Q: What is the target, and where does the binder sit on it?

A: It is a monooxygenase from Streptomonospora alba, possibly just one domain. The binder, a nanobody, covers a patch of strands, a short helix and nearby loops, including one that carries a tryptophan.

Q: Here is the target sequence: MSGMGDDEEEYHGPATLVAGGAEAEVEVHVSGHFDPLEGGYRWVGRVSADPVADAAYTSGDTAIVLRTPEGHEGRGKLAETNVWGGYRIVGSGTPPFAVPQVTPDED
And the starting nanobody: QVQLVESGGGSVQAGGSLRLSCAASGSGLVINVMGWYRQAPGKQRELVAAIGRNGSTVYADFVKGRFTISRDNAKNTVYLQMNSLKPEDTAVYYCKAIVSTPYDPFDLFPYWGQGTQVTVSS

Modelled complex:
């Protein structure tokens, strides 16, 4: 089944990243979906380059909180970067953006 | 393209101070991170300090409060105030910037300056 990205929610814009005991204002692009195999919401994204993220990742303290301007918070972790600078982030459960109501009859 | 021009290096006695500057020039790019690295002869280049677009900062442990990084976004310039200099701070100091296009903040490119020599004599 391809082309059903319309079921995903996303956010791109400014956010507060909490990593390694420090905070930074960053740009993010995150999206998520309900994972029927695990029975929970998953979300993934990218964080703009910032030295707070770099320091946290290189120290091994990869747990993060991402807070968006409307007050939504998501917990996740930094994952390896595949490009120069910037990091991927992954999380599960409550995302840092509004989530549509999940209905059992839809995919 | 982005050009980075460093200045402020030179020779100083131990305990002295220097202020390094690095001005970034170029159009159409967003400068996300600016920072300073250093390399002494026979050693690997190491981070000294970096500052994010919105003022977040990190410092290497060896700085121990002696150096302060700051950024003037209007001038696209980063500064490194170096106080209480020690002979082991002798190195070439390189400015680094991580930039993106305004269209894709995740399409990142690193740029390095030419380096400026700092020599601290005992």
């Amino acid at each position: 089944m391809s082309g059903m990205g319309d079921d995903e929610e996303e956010y791109h814009g400014p956010a507060t990243l909490v990593a390694g005991g420090a905070e930074a204002e960053v740009e993010v692009h995150v999206s998520g979906h309900f994972d029927p195999l695990e029975g929970g919401y998953r979300w993934v994204g990218r964080v703009s380059a910032d030295p707070v993220a770099d320091a946290a990742y290189t120290s091994g303290d990869t747990a993060i909180v991402l807070r968006t301007p409307e007050g939504h918070e998501g917990r996740g972790k930094l994952a390896e970067t595949n490009v120069w600078g910037g990091y991927r982030i992954v999380g599960s459960g409550t995302p840092p953006f509004a989530v549509p109501q999940v209905t059992p009859d839809e995919d | 393209q982005v050009q980075l021009v460093e200045s402020g290096g030179g020779s100083v006695q131990a305990g002295g101070s220097l202020r390094l500057s690095c001005a970034a020039s170029g159009s159409g790019l967003v400068i996300n991170v600016m920072g300073w690295y250093r390399q002494a002869p026979g050693k690997q280049r190491e981070l000294v300090a970096a500052i994010g677009r919105n003022g977040s900062t990190v410092y290497a442990d060896f700085v121990k409060g002696r150096f302060t990084i700051s950024r003037d976004n209007a001038k696209n310039t980063v500064y490194l105030q170096m106080n209480s200099l020690k002979p082991e701070d002798t190195a070439v100091y390189y400015c680094k910037a991580i930039v993106s296009t305004p269209y894709d903040p995740f399409d990142l490119f690193p740029y390095w300056g030419q380096g400026t020599q700092v020599t601290v004599s005992s």
How should I read the results?

A: All structures and binding outcomes here come from computation, not measurement. Residues are numbered sequentially along each chain, without an antibody numbering scheme. Substitutions are always in the binder, and each design is compared with the parent sequence, the best one so far.

Q: F106 in CDR3 rests against the target's E27, V28, H29, R46, V47 and S48. What would you expect from F106K?

A: Expect much weaker binding, going by the prediction. No reliable bound structure emerges. A flexible, charged lysine probably cannot replace a flat ring spread across these strands.

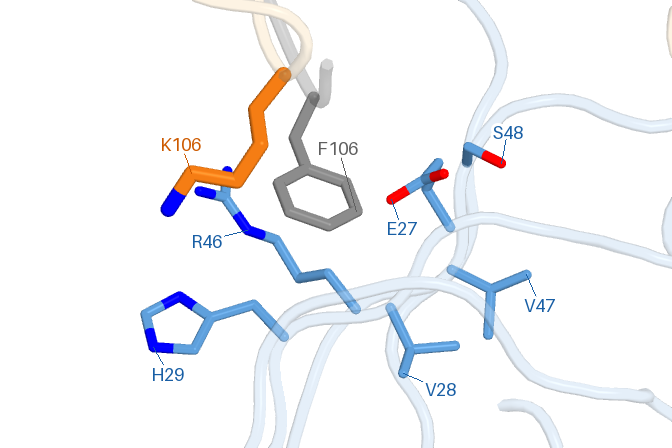
F106K, overlaid on the parent's pose near target E27, H29 and R46, with the old side chain gray, the new one orange and target residues blue. In every panel, a dashed line is a polar contact in that particular model; the text counts only contacts that most of the models share.

Q: N32 in CDR1 only grazes the target's A49. Does N32L reduce predicted affinity?

A: Yes, it seems to fall sharply, and the binder finds no convincing placement. Such a slight original contact does not explain the loss.

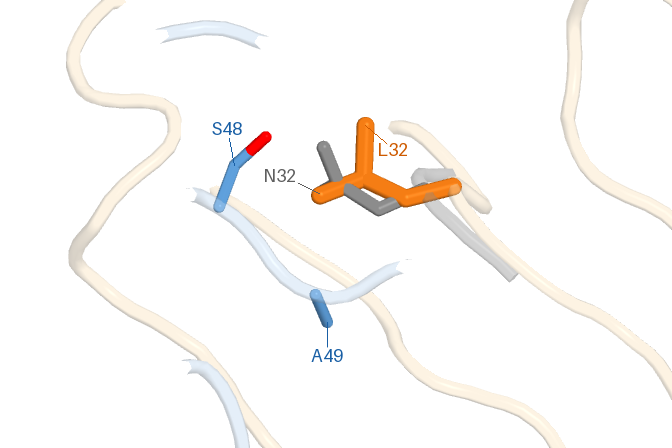
N32L beside target S48 and A49.

Q: S56 in CDR2 touches the target's A24 and hydrogen-bonds to its D50. Does S56T render the binder less effective?

A: Yes, far less effective in the prediction, with no dependable pose. Threonine keeps a hydroxyl, but its extra methyl may make the bond to D50 harder to form.

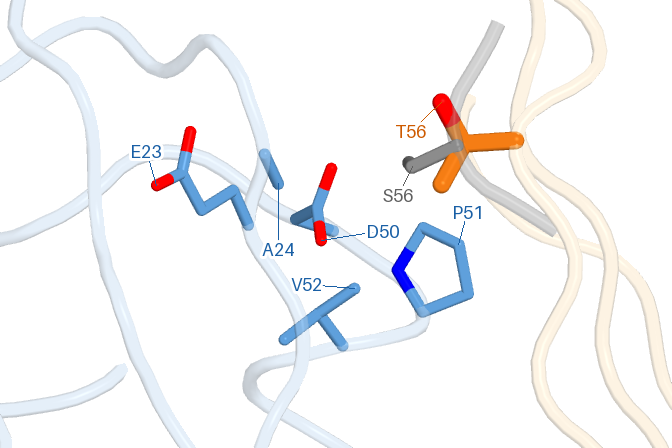
S56T near target A24, D50 and V52.

Q: N54 in CDR2 lies against the target's E25 and hydrogen-bonds to its backbone. What would you expect from N54H?

A: Stronger binding is predicted. Histidine stays against E25 without the backbone bond, so that bond appears dispensable. The ring may offer a better packing surface. N54H joins the parent sequence.

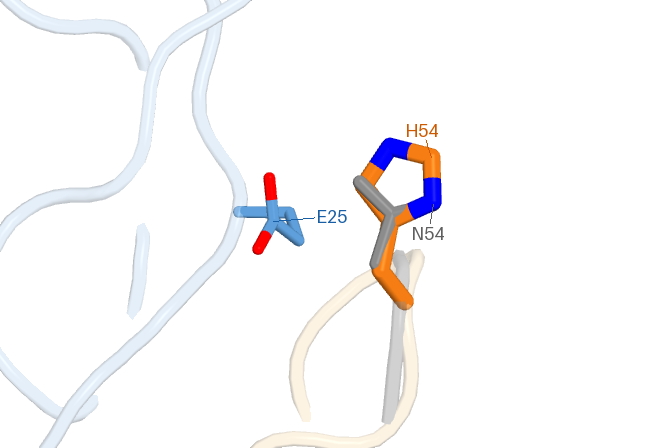
N54H beside target E25.

Q: S56T/P105F changes the serine that meets target A24 and D50, plus a CDR3 proline resting on target E27. Does it reduce predicted affinity?

A: Yes, affinity seems to decrease. T56 touches the target's A24 and V52 but lacks the D50 hydrogen bond, while F105 still meets E27. The missing bond fits the earlier S56T result, though the phenylalanine's share is unknown.

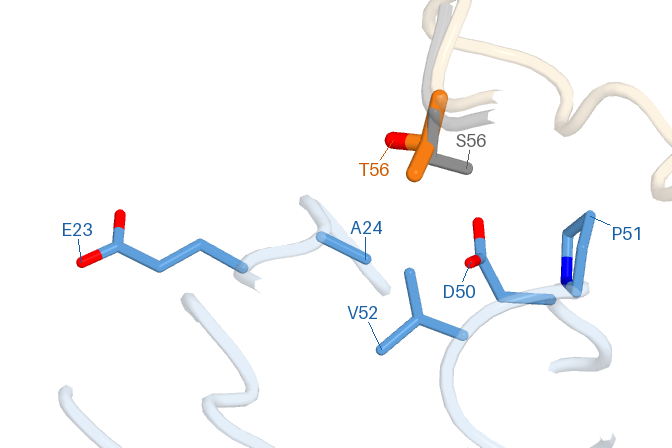
S56T, from S56T/P105F, near target A24, D50 and V52.

Q: I98 in CDR3 brushes the target's A49 and W84. Does I98K render the binder less effective?

A: No, it is predicted to be about equally effective. Lysine forms a salt bridge with the target's D54, but the cost of drawing charged groups out of water may cancel the gain. The parent keeps I98.

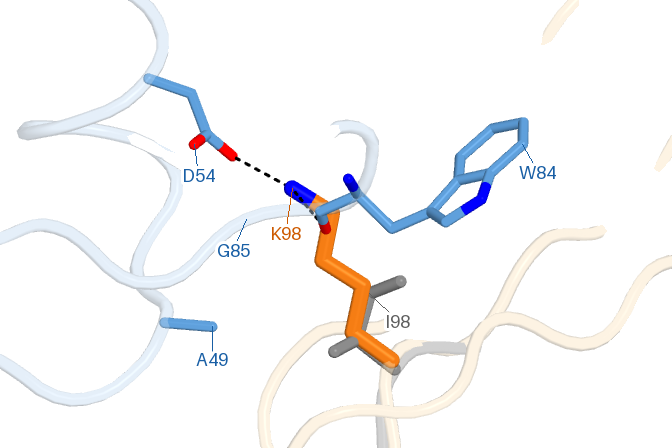
I98K among target A49, D54 and W84.

Q: G52 in CDR2 lightly touches target D50 and P51, and F106 covers the strand patch. What would you expect from G52V/F106R?

A: Expect much weaker binding, as modelled, with no trustworthy complex. Arginine may fail for the same reason as lysine, and valine may crowd the glycine's space, but their effects cannot be separated.

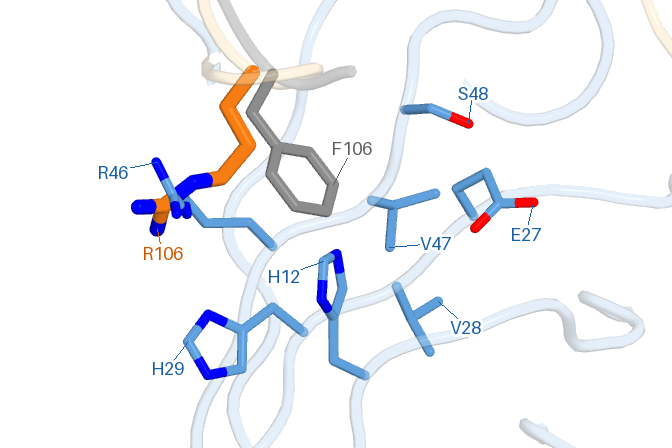
F106R, from G52V/F106R, overlaid on the parent's pose near target E27, H29 and R46.

Q: The binder's I51 only skims target P51, as I98 does target A49 and W84. Does I51V/I98P reduce predicted affinity?

A: Yes, it seems to drop steeply. Both new residues keep the same faint contacts, which leaves the result unexplained. Proline might distort the base of CDR3, though I51V could contribute too.

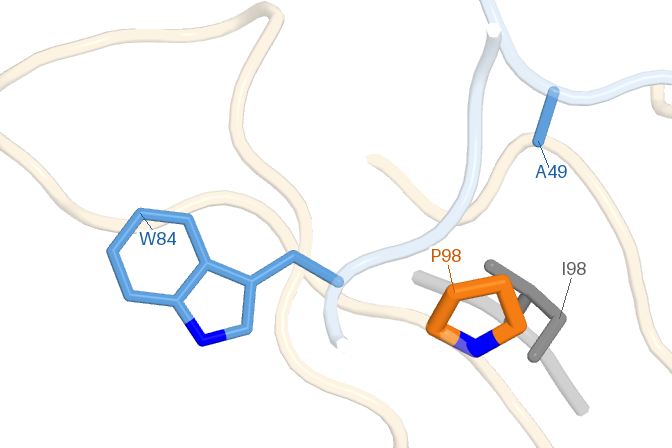
I98P, from I51V/I98P, near target A49 and W84.

Q: I98T/P105R replaces that lightly touching isoleucine and the proline on target E27. Does it render the binder less effective?

A: Yes, far less effective by prediction, and no clear binding arrangement is found. Arginine might seem a natural partner for E27, but that possible attraction does not rescue the pair. Neither substitution can be blamed alone.

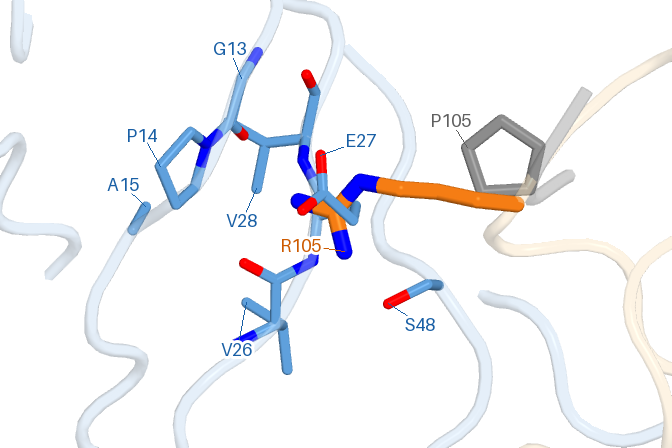
P105R, from I98T/P105R, overlaid on the parent's pose near target V26, E27 and S48.

Q: Returning to N32, at the edge of target A49, what would you expect from N32Y?

A: Expect roughly unchanged binding in the model. Tyrosine reaches the target's E27, S48 and A49, while the binder's P105 loses E27, so one contact may simply be traded for another. The parent keeps N32.

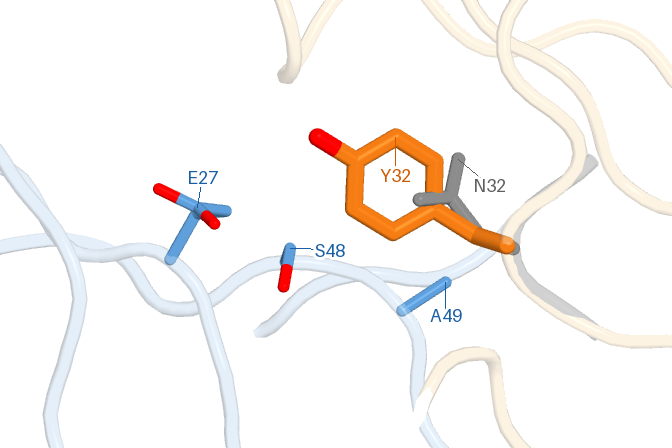
N32Y near target E27, S48 and A49.

Q: F106 spans target E27 to H29 and R46 to S48. Does F106L reduce predicted affinity?

A: Yes, it seems to decrease. Leucine holds the target's H29, R46, V47 and S48 but misses E27 and V28, although the binder's I98 now sits against target A49. A smaller hydrophobic side chain apparently covers too little of the patch.

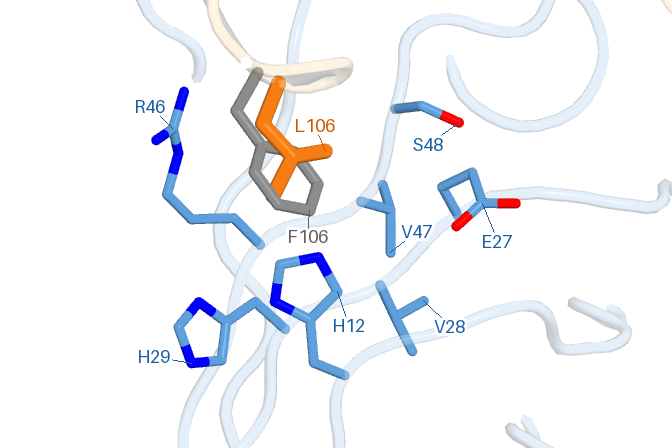
F106L among target E27, V28, H29 and R46.

Q: Does F106Y, adding a hydroxyl to the ring on that patch, render the binder less effective?

A: Yes, much less effective in the prediction. Tyrosine keeps the same contacts as leucine and likewise misses target E27 and V28, and the binder's P105 also leaves E27. The hydroxyl may stop the ring from seating as phenylalanine does.

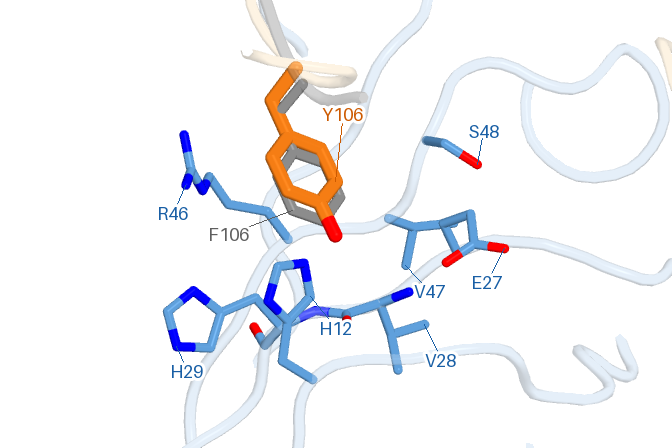
F106Y among target E27, V28, H29 and R46.

Q: P105 rests on the target's E27. What would you expect from P105I?

A: Expect stronger binding, according to the model. Isoleucine itself only grazes target E27 and S48. However, the binder's R53 gains a salt bridge to E27, its H54 hydrogen-bonds to E27, and its V58 meets target V52. The benefit may be indirect, with CDR2 settling closer. P105I joins N54H in the parent sequence.

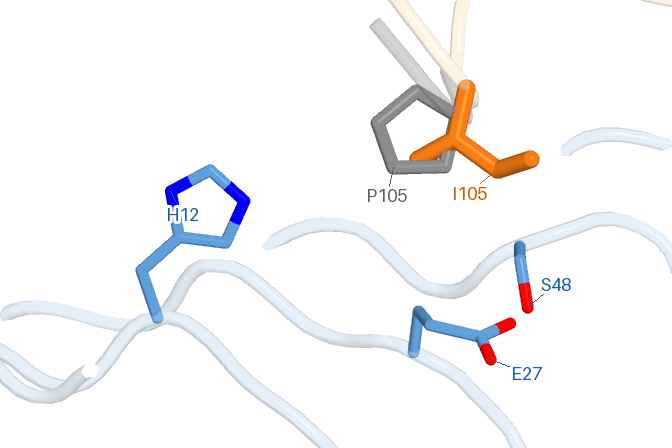
P105I near target H12, E27 and S48.

Q: S56 meets target A24 and D50, and L108 in CDR3 lies against target A49 and W84. Does S56Y/L108F reduce predicted affinity?

A: Yes, it seems to fall a long way, and the binder shifts position. Y56 moves onto target P51 and V52, without the D50 bond. F108 touches target S48, A49, G86 and Y87, with a backbone hydrogen bond to G86. The binder's N32 and Y37 gain contacts, but its V33 leaves target A49, its A50 leaves target P51, and R53 loses its salt bridge. The two bulky rings together probably displace a better fit.

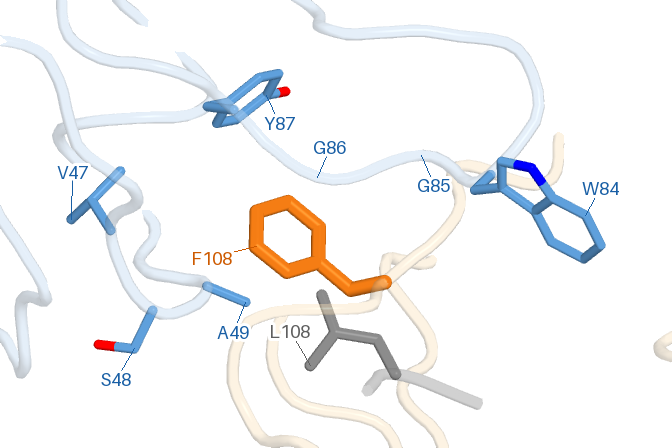
L108F, from S56Y/L108F, near target A49, W84, G86 and Y87.

Q: In this parent, F106 covers its usual patch and makes a backbone hydrogen bond to target R46. Does F106R alone render the binder less effective?

A: Yes, it is predicted to be far less effective, with no credible pose. Arginine is therefore damaging even without G52V. As with lysine, the likely cause is lost ring packing, perhaps worsened by a positive charge near R46.

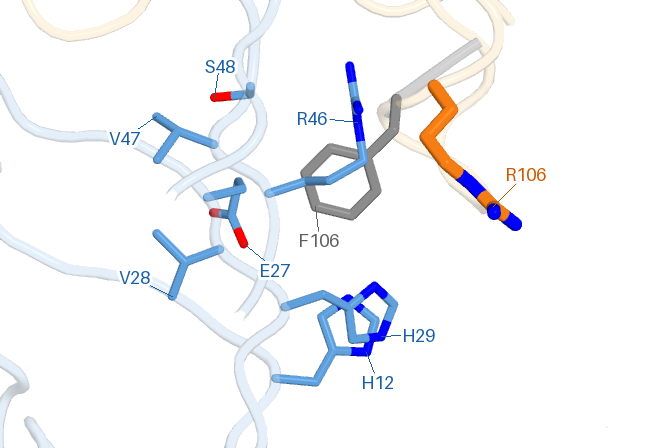
F106R among target E27, H29 and R46.

Q: P110 in CDR3 lies against the target's W84. What would you expect from P110L?

A: Predicted binding stays roughly the same. Leucine also meets W84, and the binder's V58 picks up target A55. Either nonpolar side chain seems adequate here, and the parent keeps proline.

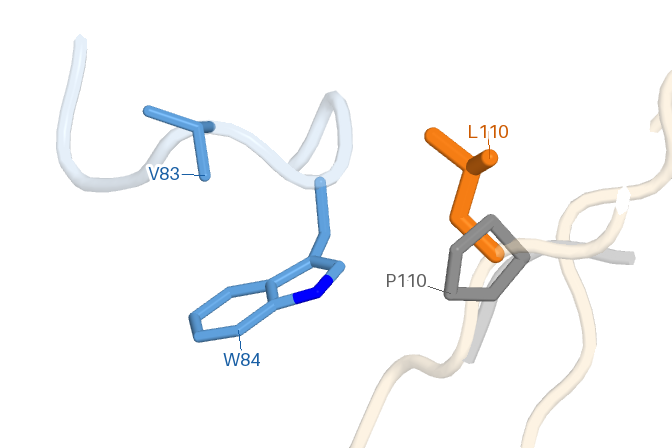
P110L beside target V83 and W84.

Q: I98 lightly touches target A49 and W84, and L108 sits against both. Does I98T/L108V reduce predicted affinity?

A: No, affinity seems to increase. T98 remains a marginal contact, while V108 lies against target W84 and G85. The binder's F109 now meets W84, its N32 meets target A49, and its V58 touches target A55, though R53 and H54 lose their bonds to target E27. Smaller side chains may let CDR3 fit around the tryptophan, but the credit belongs to the pair. Both enter the parent sequence.

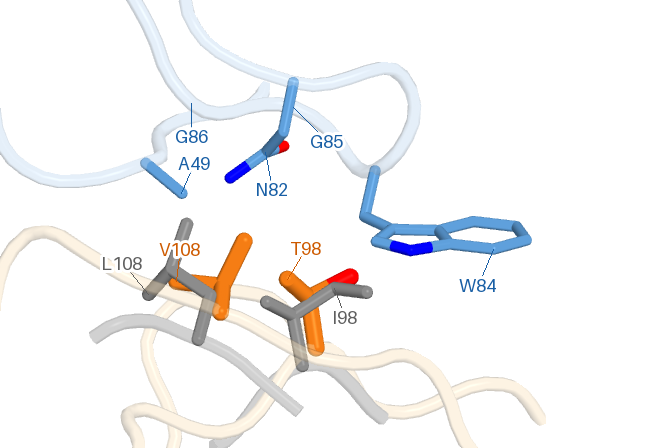
I98T/L108V near target A49, W84 and G85.

Q: N32 now rests against target A49. Does N32D render the binder less effective?

A: No, it looks about equally effective in the prediction. Aspartate is similar in shape and keeps the A49 contact, with no evident gain from its charge. The parent retains N32.

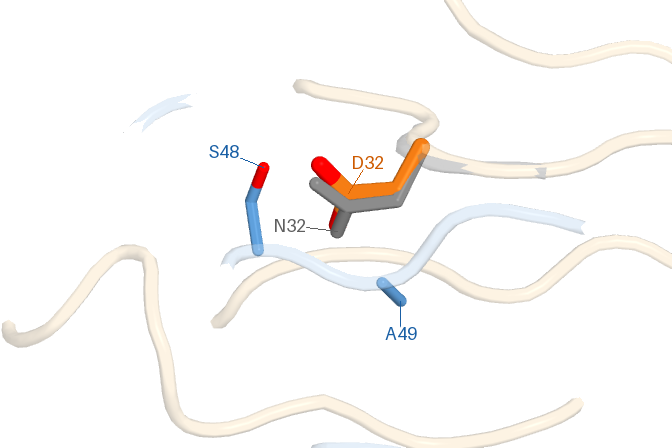
N32D beside target S48 and A49.

Q: Which design comes out best overall?

A: The one carrying N54H/I98T/P105I/L108V. Its predicted binding is far stronger than the starting nanobody's, and its interface is modelled with confidence.
Its sequence is: QVQLVESGGGSVQAGGSLRLSCAASGSGLVINVMGWYRQAPGKQRELVAAIGRHGSTVYADFVKGRFTISRDNAKNTVYLQMNSLKPEDTAVYYCKATVSTPYDIFDVFPYWGQGTQVTVSS

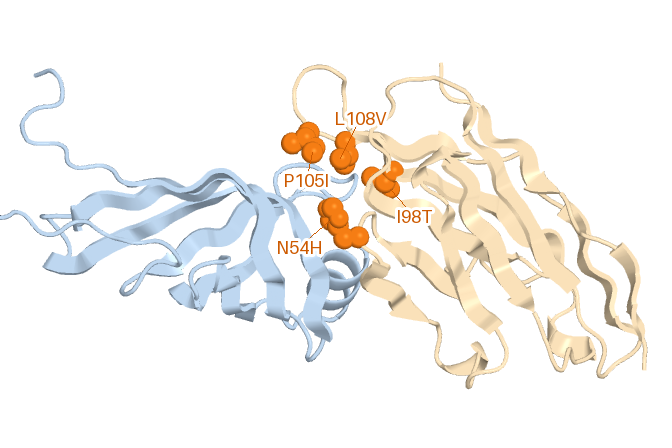
The whole final complex, with the target pale blue, the binder pale orange and side chains that differ from the start as orange spheres.

Q: What does this target want from a binder?

A: The predictions favor phenylalanine at binder position 106, spread across target E27 to H29 and R46 to S48. Leucine does worse, and tyrosine, lysine and arginine far worse. They also favor serine at 56, hydrogen-bonded to target D50, since every design replacing it loses ground.

Around these, the binder's small nonpolar V33, A50 and V58 cover target P51 and its neighbors, and histidine at 54 suits target E25. The binder's V108, F109 and P110 give target W84 hydrophobic company, with leucine tolerated at 110. In the final model, the binder's D104 also forms a salt bridge with target R46, and its D107 hydrogen-bonds to target N82, though neither is varied.

Isoleucine is preferred to proline at binder position 105, and threonine at 98 is favored together with valine at 108. Position 32 accepts asparagine, aspartate or tyrosine, while leucine fares badly in the starting sequence. The predictions argue against enlarging 56 and 108 together, and against the pairs containing proline at 98 or arginine at 105. They also caution against chasing individual polar bonds: a new salt bridge can bring no gain, and a design can improve while losing one.